The target is a bacterial DNA-binding response regulator.

Target sequence: MKILIVEDDRKTAALLSGALSQEGFEVDVVNDGEAGLQRALRERFEALLVDIMLPGRDGLSLVREMRRLGNVTPVIMLSARGEVEQRVEGLNAGADDYLPKPFAISELLARLRSLLRRQSVAKHTVFSIADLTYDPASCETRRGGKRVELSRRERLLLECLLKAEGRVVSRRDIIGTVWEYDFDPGTNLVDVYVRRLREKVDRDRPQPLIQTVRGLGYALRHQS

Starting binder sequence: SEPEIVEEDFRDFLQINIKILEKNPGQPRAVNFVKQFAADADEELGGKSPEIEEFLEELQAKAGNPDASEEEIKQFLEDALNQ

Structure prediction before any mutation:
């Protein structure tokens, strides 16, 4: 597993690099935020350790830009300040965890291992019901072994229904999950997207999986 | 076919956003929803049609412009739907 450390304090960087290498990680170190951003976009890392206070591009700006460009690599922010406002800023920028200095190396390692365990499980978990499968790691959907091309919103809708494990998901909850928006426009938006998903996933199938539960919402169910 | 699917998806987009504005008059959050939805549609459809890309970029600009009224935005959508 490969970790990128973005830290301008050479003593701190050396301590972190040594501790992670002792745990079997491959470790690269950069000393400024712009170099860190370029490395994260051009190479694959399992996680980043990013100091908030960096010369030039600061750590918050680095994470914010990574997320804007679609890079979802896990990030732990490191800060000399433990104030709630700084933690909120780091998490709002898109960081996965925040660790104030001073910290024990054992605490950092525990947080890093927990973060990597969650990502490893997510990448190896394929959702399935009957002959429908969805692999979040590849974004690949199959029905009856045949690949089905879905748009981004259609994939999110399918995932939302799969994660509900046969429970009914209301139109309001679908809007909040798929569009990440706390405003229900009161229209047939969800119904249009469910129809589009049905045409791709349940077309010409003797037992459709997507069910309308009148007055309540939608469910993904295998009727046996 | 790909061109027919793109056209159908674009017509769905137009109809959905007209309804959002009709159902939510005077709600700035509805206009913001339209702007966000247009950005998503641009990512999905814009590369498949230069005409759709240009429309979606102009829609995003109108929805983000405080001088543009809801009625102007709705009319822009309706004009495209009727072509």
């Amino acid at each position: 597993m490969k970790i990128l450390i973005v830290e301008d304090d050479r003593k701190t960087a050396a301590l972190l690099s040594g501790a992670l290498s002792q745990e079997g990680f491959e470790v690269d170190v950069v000393n400024d935020g712009e170099a860190g951003l370029q490395r994260a976009l051009r190479e694959r890392f399992e996680a980043l350790l990013v100091d908030i206070m960096l010369p030039g591009r600061d750590g918050l700006s680095l994470v914010r830009e990574m997320r804007r460009l679609g890079n979802v690599t896990p990030v732990i922010m490191l800060s000399a300040r433990g104030e709630v406002e700084q933690r909120v800023e780091g998490l709002n920028a898109g960081a996965d965890d925040y660790l104030p200095k001073p910290f024990a190396i054992s605490e950092l390692l525990a947080r890093l291992r927990s973060l990597l365990r969650r990502q490893s499980v997510a990448k190896h978990t394929v959702f399935s019901i009957a002959d429908l499968t969805y692999d979040p790691a590849s974004c690949e959907t199959r029905r009856g072994g045949k690949r089905v091309e879905l748009s981004r919103r259609e994939r999110l809708l399918l995932e939302c229904l799969l994660k509900a494990e046969g429970r009914v998901v209301s139109r309001r909850d679908i809007i909040g999950t798929v569009w990440e928006y706390d405003f229900d426009p009161g229209t047939n938006l969800v119904d249009v997207y469910v129809r589009r998903l049905r045409e791709k996933v349940d077309r010409d199938r003797p037992q459709p999986l997507i069910q309308t539960v009148r007055g309540l919402g939608y469910a993904l169910r295998h009727q046996s | 076919s790909e061109p027919e699917i793109v056209e159908e998806d674009f017509r769905d987009f137009l109809q959905i956003n007209i309804k959002i504005l009709e159902k939510n008059p005077g709600q700035p959050r509805a206009v913001n929803f339209v702007k966000q939805f247009a950005a998503d549609a641009d990512e999905e459809l814009g590369g498949k049609s230069p005409e759709i890309e240009e429309f979606l970029e102009e829609l995003q600009a109108k929805a983000g412009n405080p001088d543009a009224s809801e009625e102007e935005i709705k009319q822009f959508l309706e004009d495209a739907l009727n072509q």

All structures and outcomes here come from computational prediction, not measurement.

Q: Binder D9 forms a salt bridge with target R196, while binder N24 touches target F183 and P185 and hydrogen-bonds to the latter's backbone. Could D9E/N24I strengthen binding?

A: No, predicted binding weakens, and the starting design stays. The variant has no reliable placement, so neither mutation can be singled out.

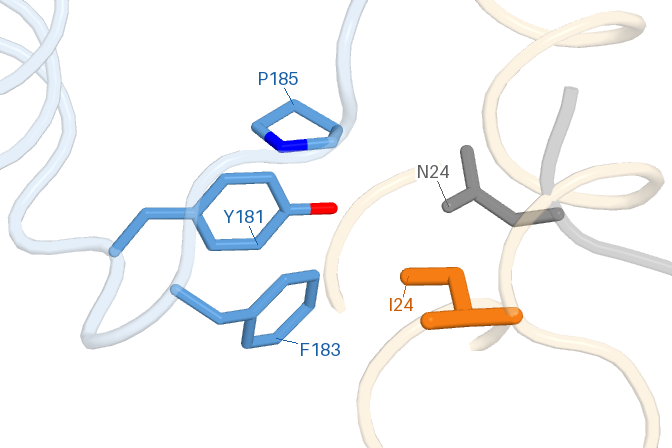
N24I near target Y181, F183 and P185, with the old side chain gray, the new one orange and target residues blue. Each close-up shows one of several predicted models, with close polar atoms joined by dashes; the discussion ignores those that don't recur across predictions.

Q: In the binder's first helix, D12 pairs with target R195 and touches V192, while I16 rests on target L189 and V192. Is D12Q/I16F favourable?

A: No, it is predicted to be unfavourable. Its contacts are uncertain, but lost charge or added bulk could be responsible.

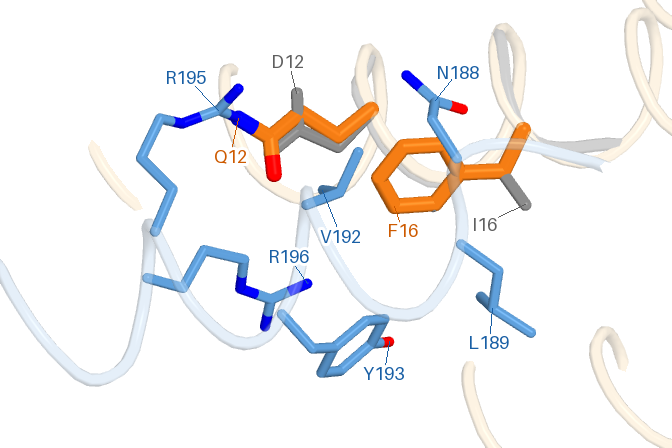
D12Q/I16F overlaid on the earlier pose, near target L189, V192 and R195.

Q: Binder K23 leans on target T187, and binder E44 grazes target S151, R152 and R153. What would you anticipate from K23A/E44A?

A: A decline in predicted binding. Two long, charged side chains are trimmed, but no dependable structure shows which matters.

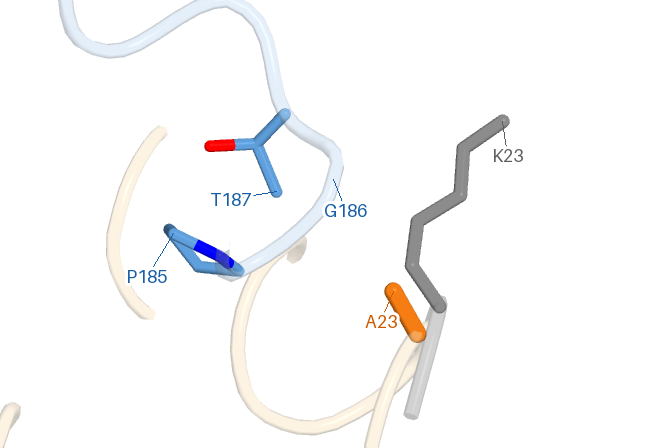
K23A beside target P185, G186 and T187.

Q: Binder N24 and A30 both touch target F183, and the asparagine also holds target P185. Would N24V/A30Y give a better binder?

A: No, the prediction is far worse. The binding arrangement is unresolved, though tyrosine might crowd a space that suits alanine.

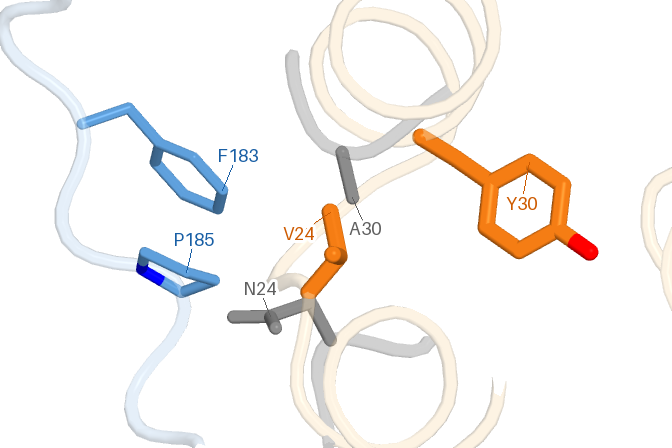
N24V/A30Y overlaid on the earlier pose, beside target F183 and P185.

Q: Binder D12 and I16 together cover target L189, V192 and R195. Is D12P/I16V expected to enhance or reduce affinity?

A: It is expected to reduce it greatly. No trustworthy pose emerges, but proline cannot form the salt bridge and may distort the first helix.

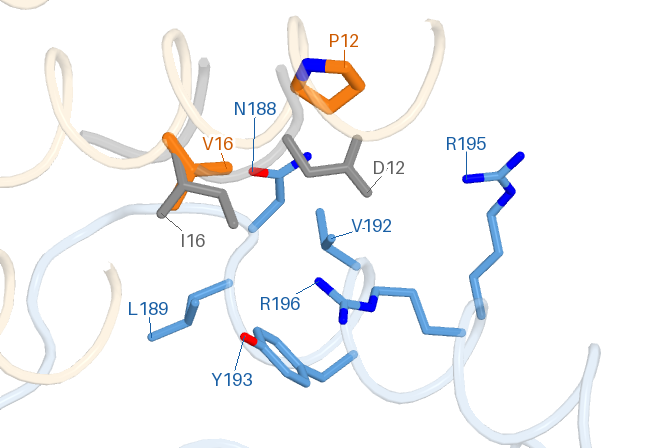
D12P/I16V near target L189, V192 and R195.

Q: F37, in the binder's second helix, lies against target L189 and Y193. Could F37Q boost binding?

A: Yes, predicted binding improves, and F37Q is carried forward. Glutamine keeps the contact with target L189 but leaves Y193, which now hydrogen-bonds to binder E44. Binder D9 also settles against target R196. Removing the ring may let these polar partners fit together better.

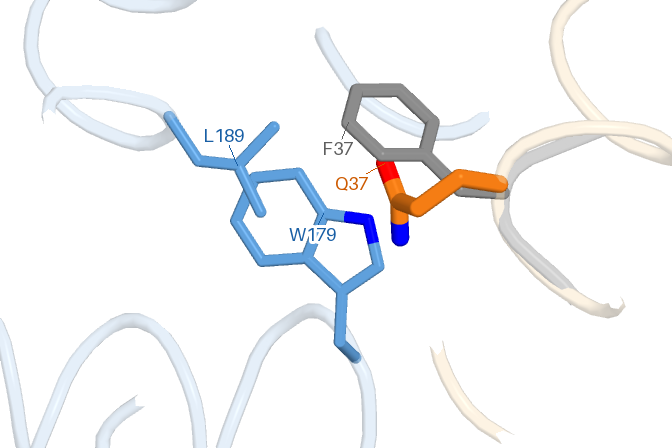
F37Q near target W179 and L189, with the old binder overlaid on the new pose.

Q: Binder D12 still meets target V192 and R195, and binder N24 meets target F183 and the P185 backbone. Would you call D12V/N24V favourable?

A: No, it is predicted to be strongly unfavourable. Binder V12 touches target V192, and binder V24 touches target F183 and P185, but the old residues' salt bridge and hydrogen bond disappear. Binder D9, I20 and F33 also lose packing. The missing charge at position 12 is a plausible contributor.

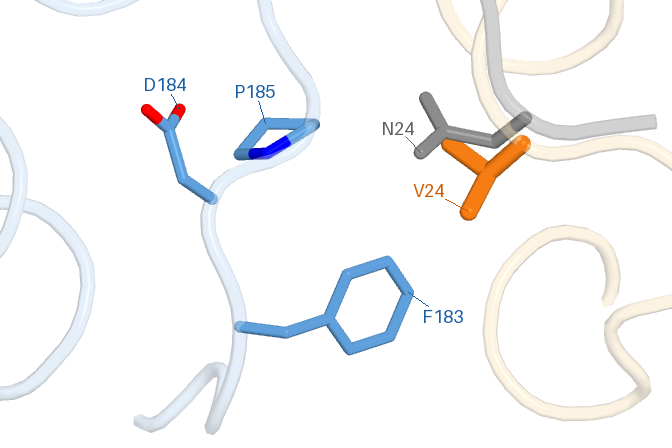
N24V beside target F183, D184 and P185.

Q: Binder Q36, in the second helix, rests against target Y181. If you try Q36Y, what do you expect?

A: Essentially no predicted change, so Q36 stays. Tyrosine also rests on target Y181. Binder K23 gains contact with target T187, perhaps offsetting the contacts that binder Q37 and E44 lose with target L189 and Y193.

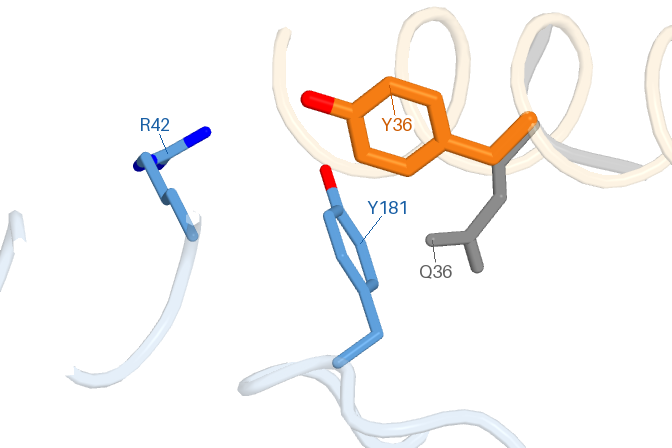
Q36Y with target R42 and Y181, the old binder overlaid on the new pose.

Q: Binder K19 touches target T187, while binder E44 touches target S151, hydrogen-bonds to Y193 and pairs with R196. Would K19M/E44Y beat the best design so far?

A: No, it is predicted to be far worse. Methionine preserves the contact with target T187. Tyrosine packs against and hydrogen-bonds to target R196, but gives up the salt bridge and glutamate's other partners. This suggests that the patch prefers an acid.

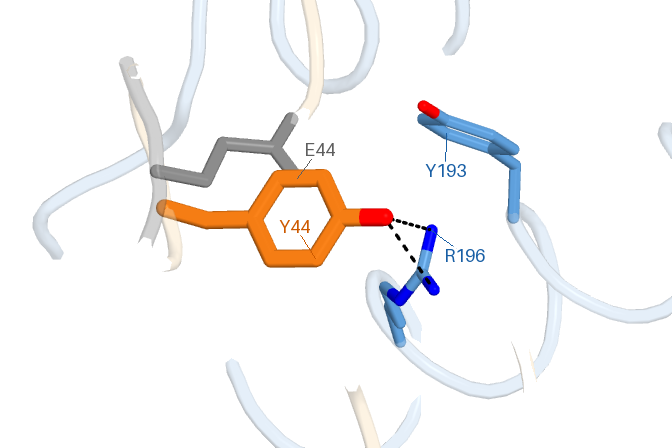
E44Y near target Y193 and R196, with the old binder overlaid on the new pose.

Q: Binder Q36 and Q37 contact target Y181 and L189, respectively. Should Q36E/Q37F raise or lower affinity?

A: It is expected to lower it. Binder E36 only brushes target R153. The restored phenylalanine covers target L189 and Y193, while binder E44 loses its hydrogen bond to that tyrosine and binder F33 loses some packing. The ring may compete with the glutamate for target Y193.

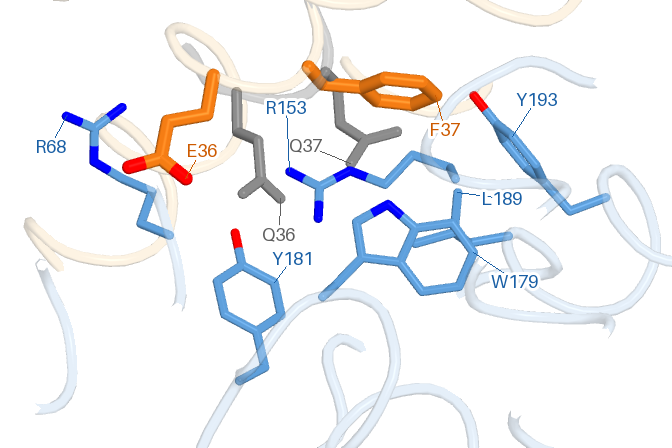
Q36E/Q37F near target R153, Y181, L189 and Y193.

Q: Binder E8, in the first helix, scarcely reaches target R195, and binder loop residue N24 holds target F183 and the P185 backbone. Could E8R/N24F tighten binding?

A: Yes, predicted binding improves greatly, and both mutations are kept. Binder R8 forms a salt bridge with target E199, despite lying against the like-charged R195. Binder F24 covers target F183 and P185. Elsewhere, binder R29 pairs with target D182, and binder E43 hydrogen-bonds to the target R152 backbone. Charge matching and aromatic packing may both help, though this candidate cannot separate them.

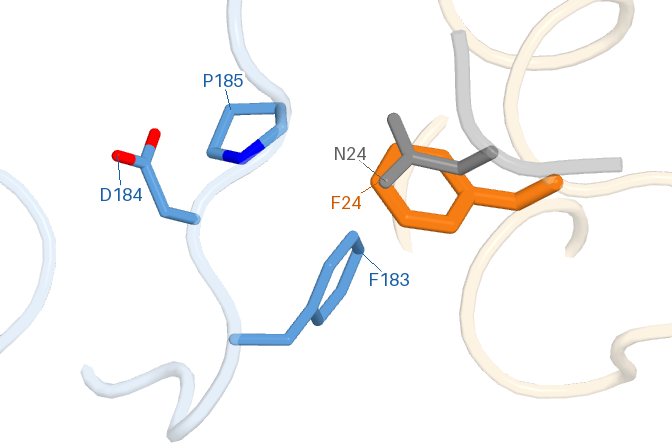
N24F beside target F183, D184 and P185.

Q: Binder F33 nestles among target W179, Y181, F183, P185 and L189, while binder E44 engages target S151, Y193 and R196. Is F33E/E44M a favourable change?

A: No, it is predicted to be very unfavourable, with no credible placement on the target. It probably mismatches both sites, putting a charge into a hydrophobic patch and removing one from a polar network.

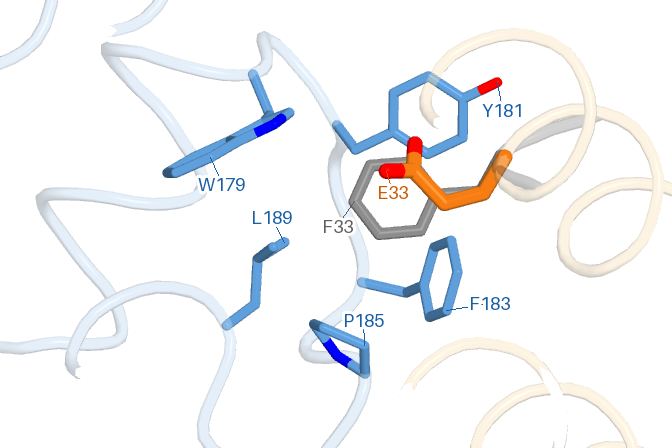
F33E overlaid on the earlier pose, among target W179, Y181, F183, P185 and L189.

Q: Binder I20 sits against target P185, and binder Q36 now only skims target R153, W179 and Y181. What outcome would you anticipate for I20V/Q36D?

A: A predicted improvement, making this the best design so far. Both shorter residues hardly touch the target. However, binder Q37 gains a hydrogen bond to target Y181, binder D9 gains a backbone hydrogen bond with target R196, and binder K23 meets target G186. Binder R29 and F33 let go of target D182 and W179, respectively. The benefit may come indirectly, from a resettling of the interface.

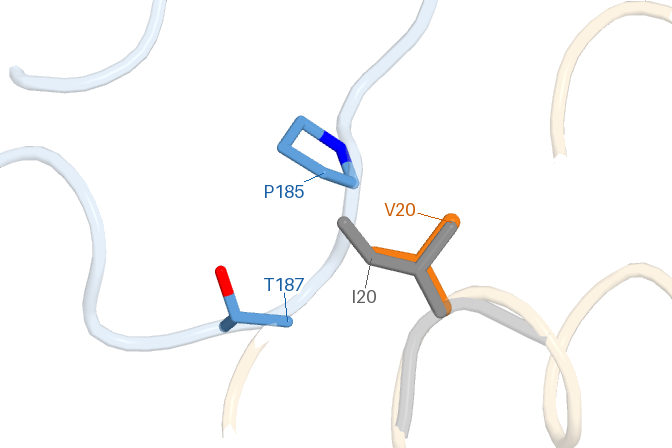
I20V near target P185 and T187, with the old binder overlaid on the new pose.

Q: Binder I16 contacts target T187, L189 and V192, and binder F24 covers target F183 and P185. Would ordering I16M/F24Y get you a better binder?

A: No, a worse one is predicted. Tyrosine keeps the ring's contacts and adds a hydrogen bond to the target D184 backbone, but binder M16 and D12 both lose target V192. Looser packing along the first helix may outweigh the added bond.

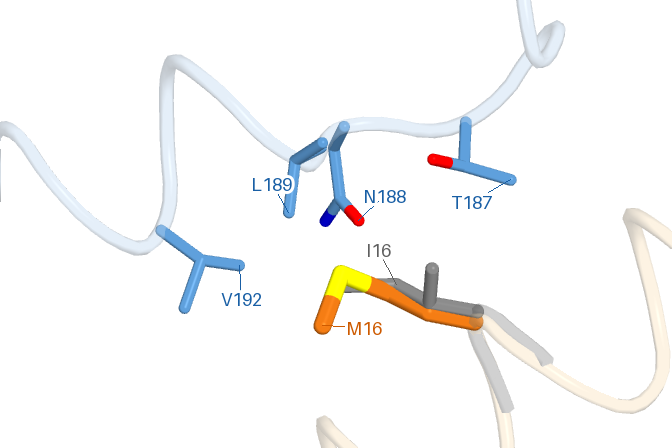
I16M beside target T187, N188, L189 and V192.

Q: Binder D9 forms salt bridges with target R195 and R196, whereas binder K35 has no lasting target contact. Is D9A/K35R expected to enhance or reduce affinity?

A: It is expected to reduce it sharply. Alanine merely grazes target R196, binder R35 remains unengaged, and binder E43 loses target S151 and R152. Removing the acid from beside the target's arginines is the likelier cause.

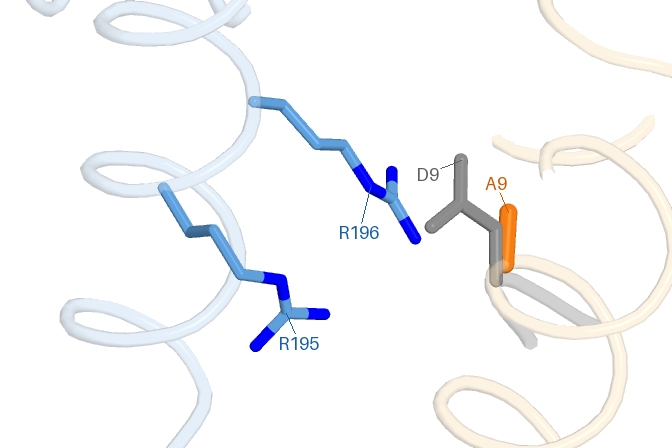
D9A beside target R195 and R196.

Q: Binder K19, in the first helix, leans on target T187. Could K19Q boost binding?

A: No, predicted binding stays level, and K19 remains. Glutamine only just reaches target T187, suggesting that this contact contributes little.

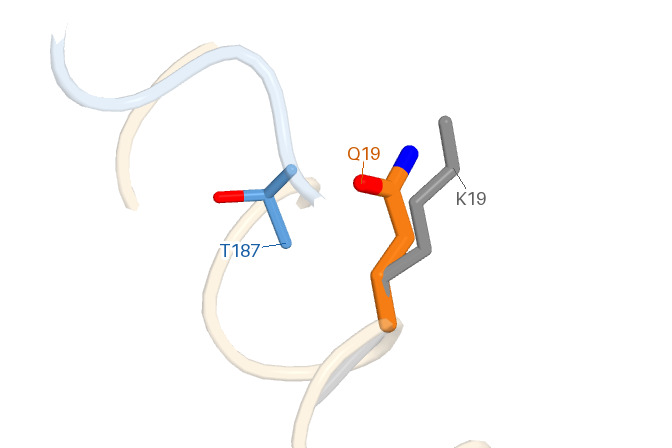
K19Q beside target T187.

Q: Binder K23 touches target G186, and binder K35 has no steady partner on the target. Could you say whether K23S/K35Y is favourable?

A: It is predicted to be neutral and is not kept. Neither new residue holds on to the target, so both positions seem peripheral in this design.

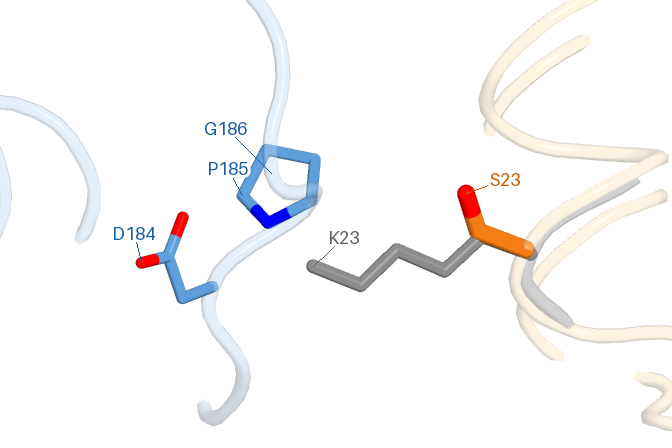
K23S near target D184, P185 and G186.

The best design overall carries E8R/I20V/N24F/Q36D/F37Q. It ranks far above the start, and its interface is predicted with confidence.

Final binder sequence: SEPEIVERDFRDFLQINIKVLEKFPGQPRAVNFVKDQAADADEELGGKSPEIEEFLEELQAKAGNPDASEEEIKQFLEDALNQ

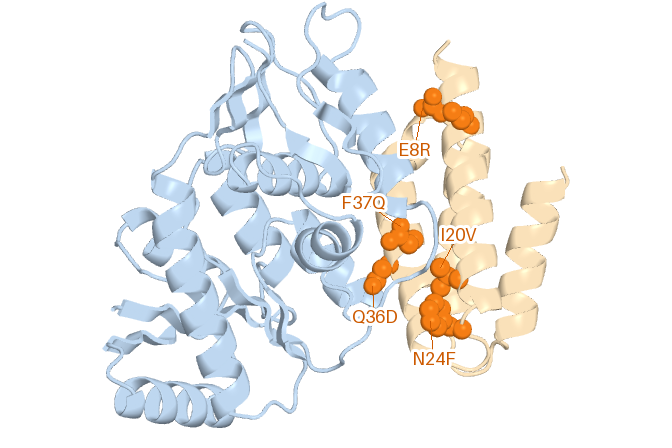
The final complex, with the target pale blue, the binder pale orange and side chains that differ from the start as orange spheres.

The predictions favour a binder with a hydrophobic centre flanked by matched charges, although most mutations come in pairs, so individual roles are inferred. In the centre, aromatic binder F24 and F33 cover target Y181, F183, P185 and L189, while branched binder I16 reaches target L189 and V192. Along the first helix, they favour acids at binder positions 9 and 12, facing target R195 and R196, and arginine at position 8, facing target E199. Along the second, they favour glutamine at position 37 and glutamate at 44, which links target S151, Y193 and R196. The shorter binder V20 and D36 work well together, and positions 19, 23 and 35 tolerate some variation.

The predictions argue against removing the binder's acids at 9, 12 or 44, putting proline in its first helix, placing a charge at 33 or restoring phenylalanine at 37. Candidates that replace binder I16, or carry valine or isoleucine at 24, also rank lower.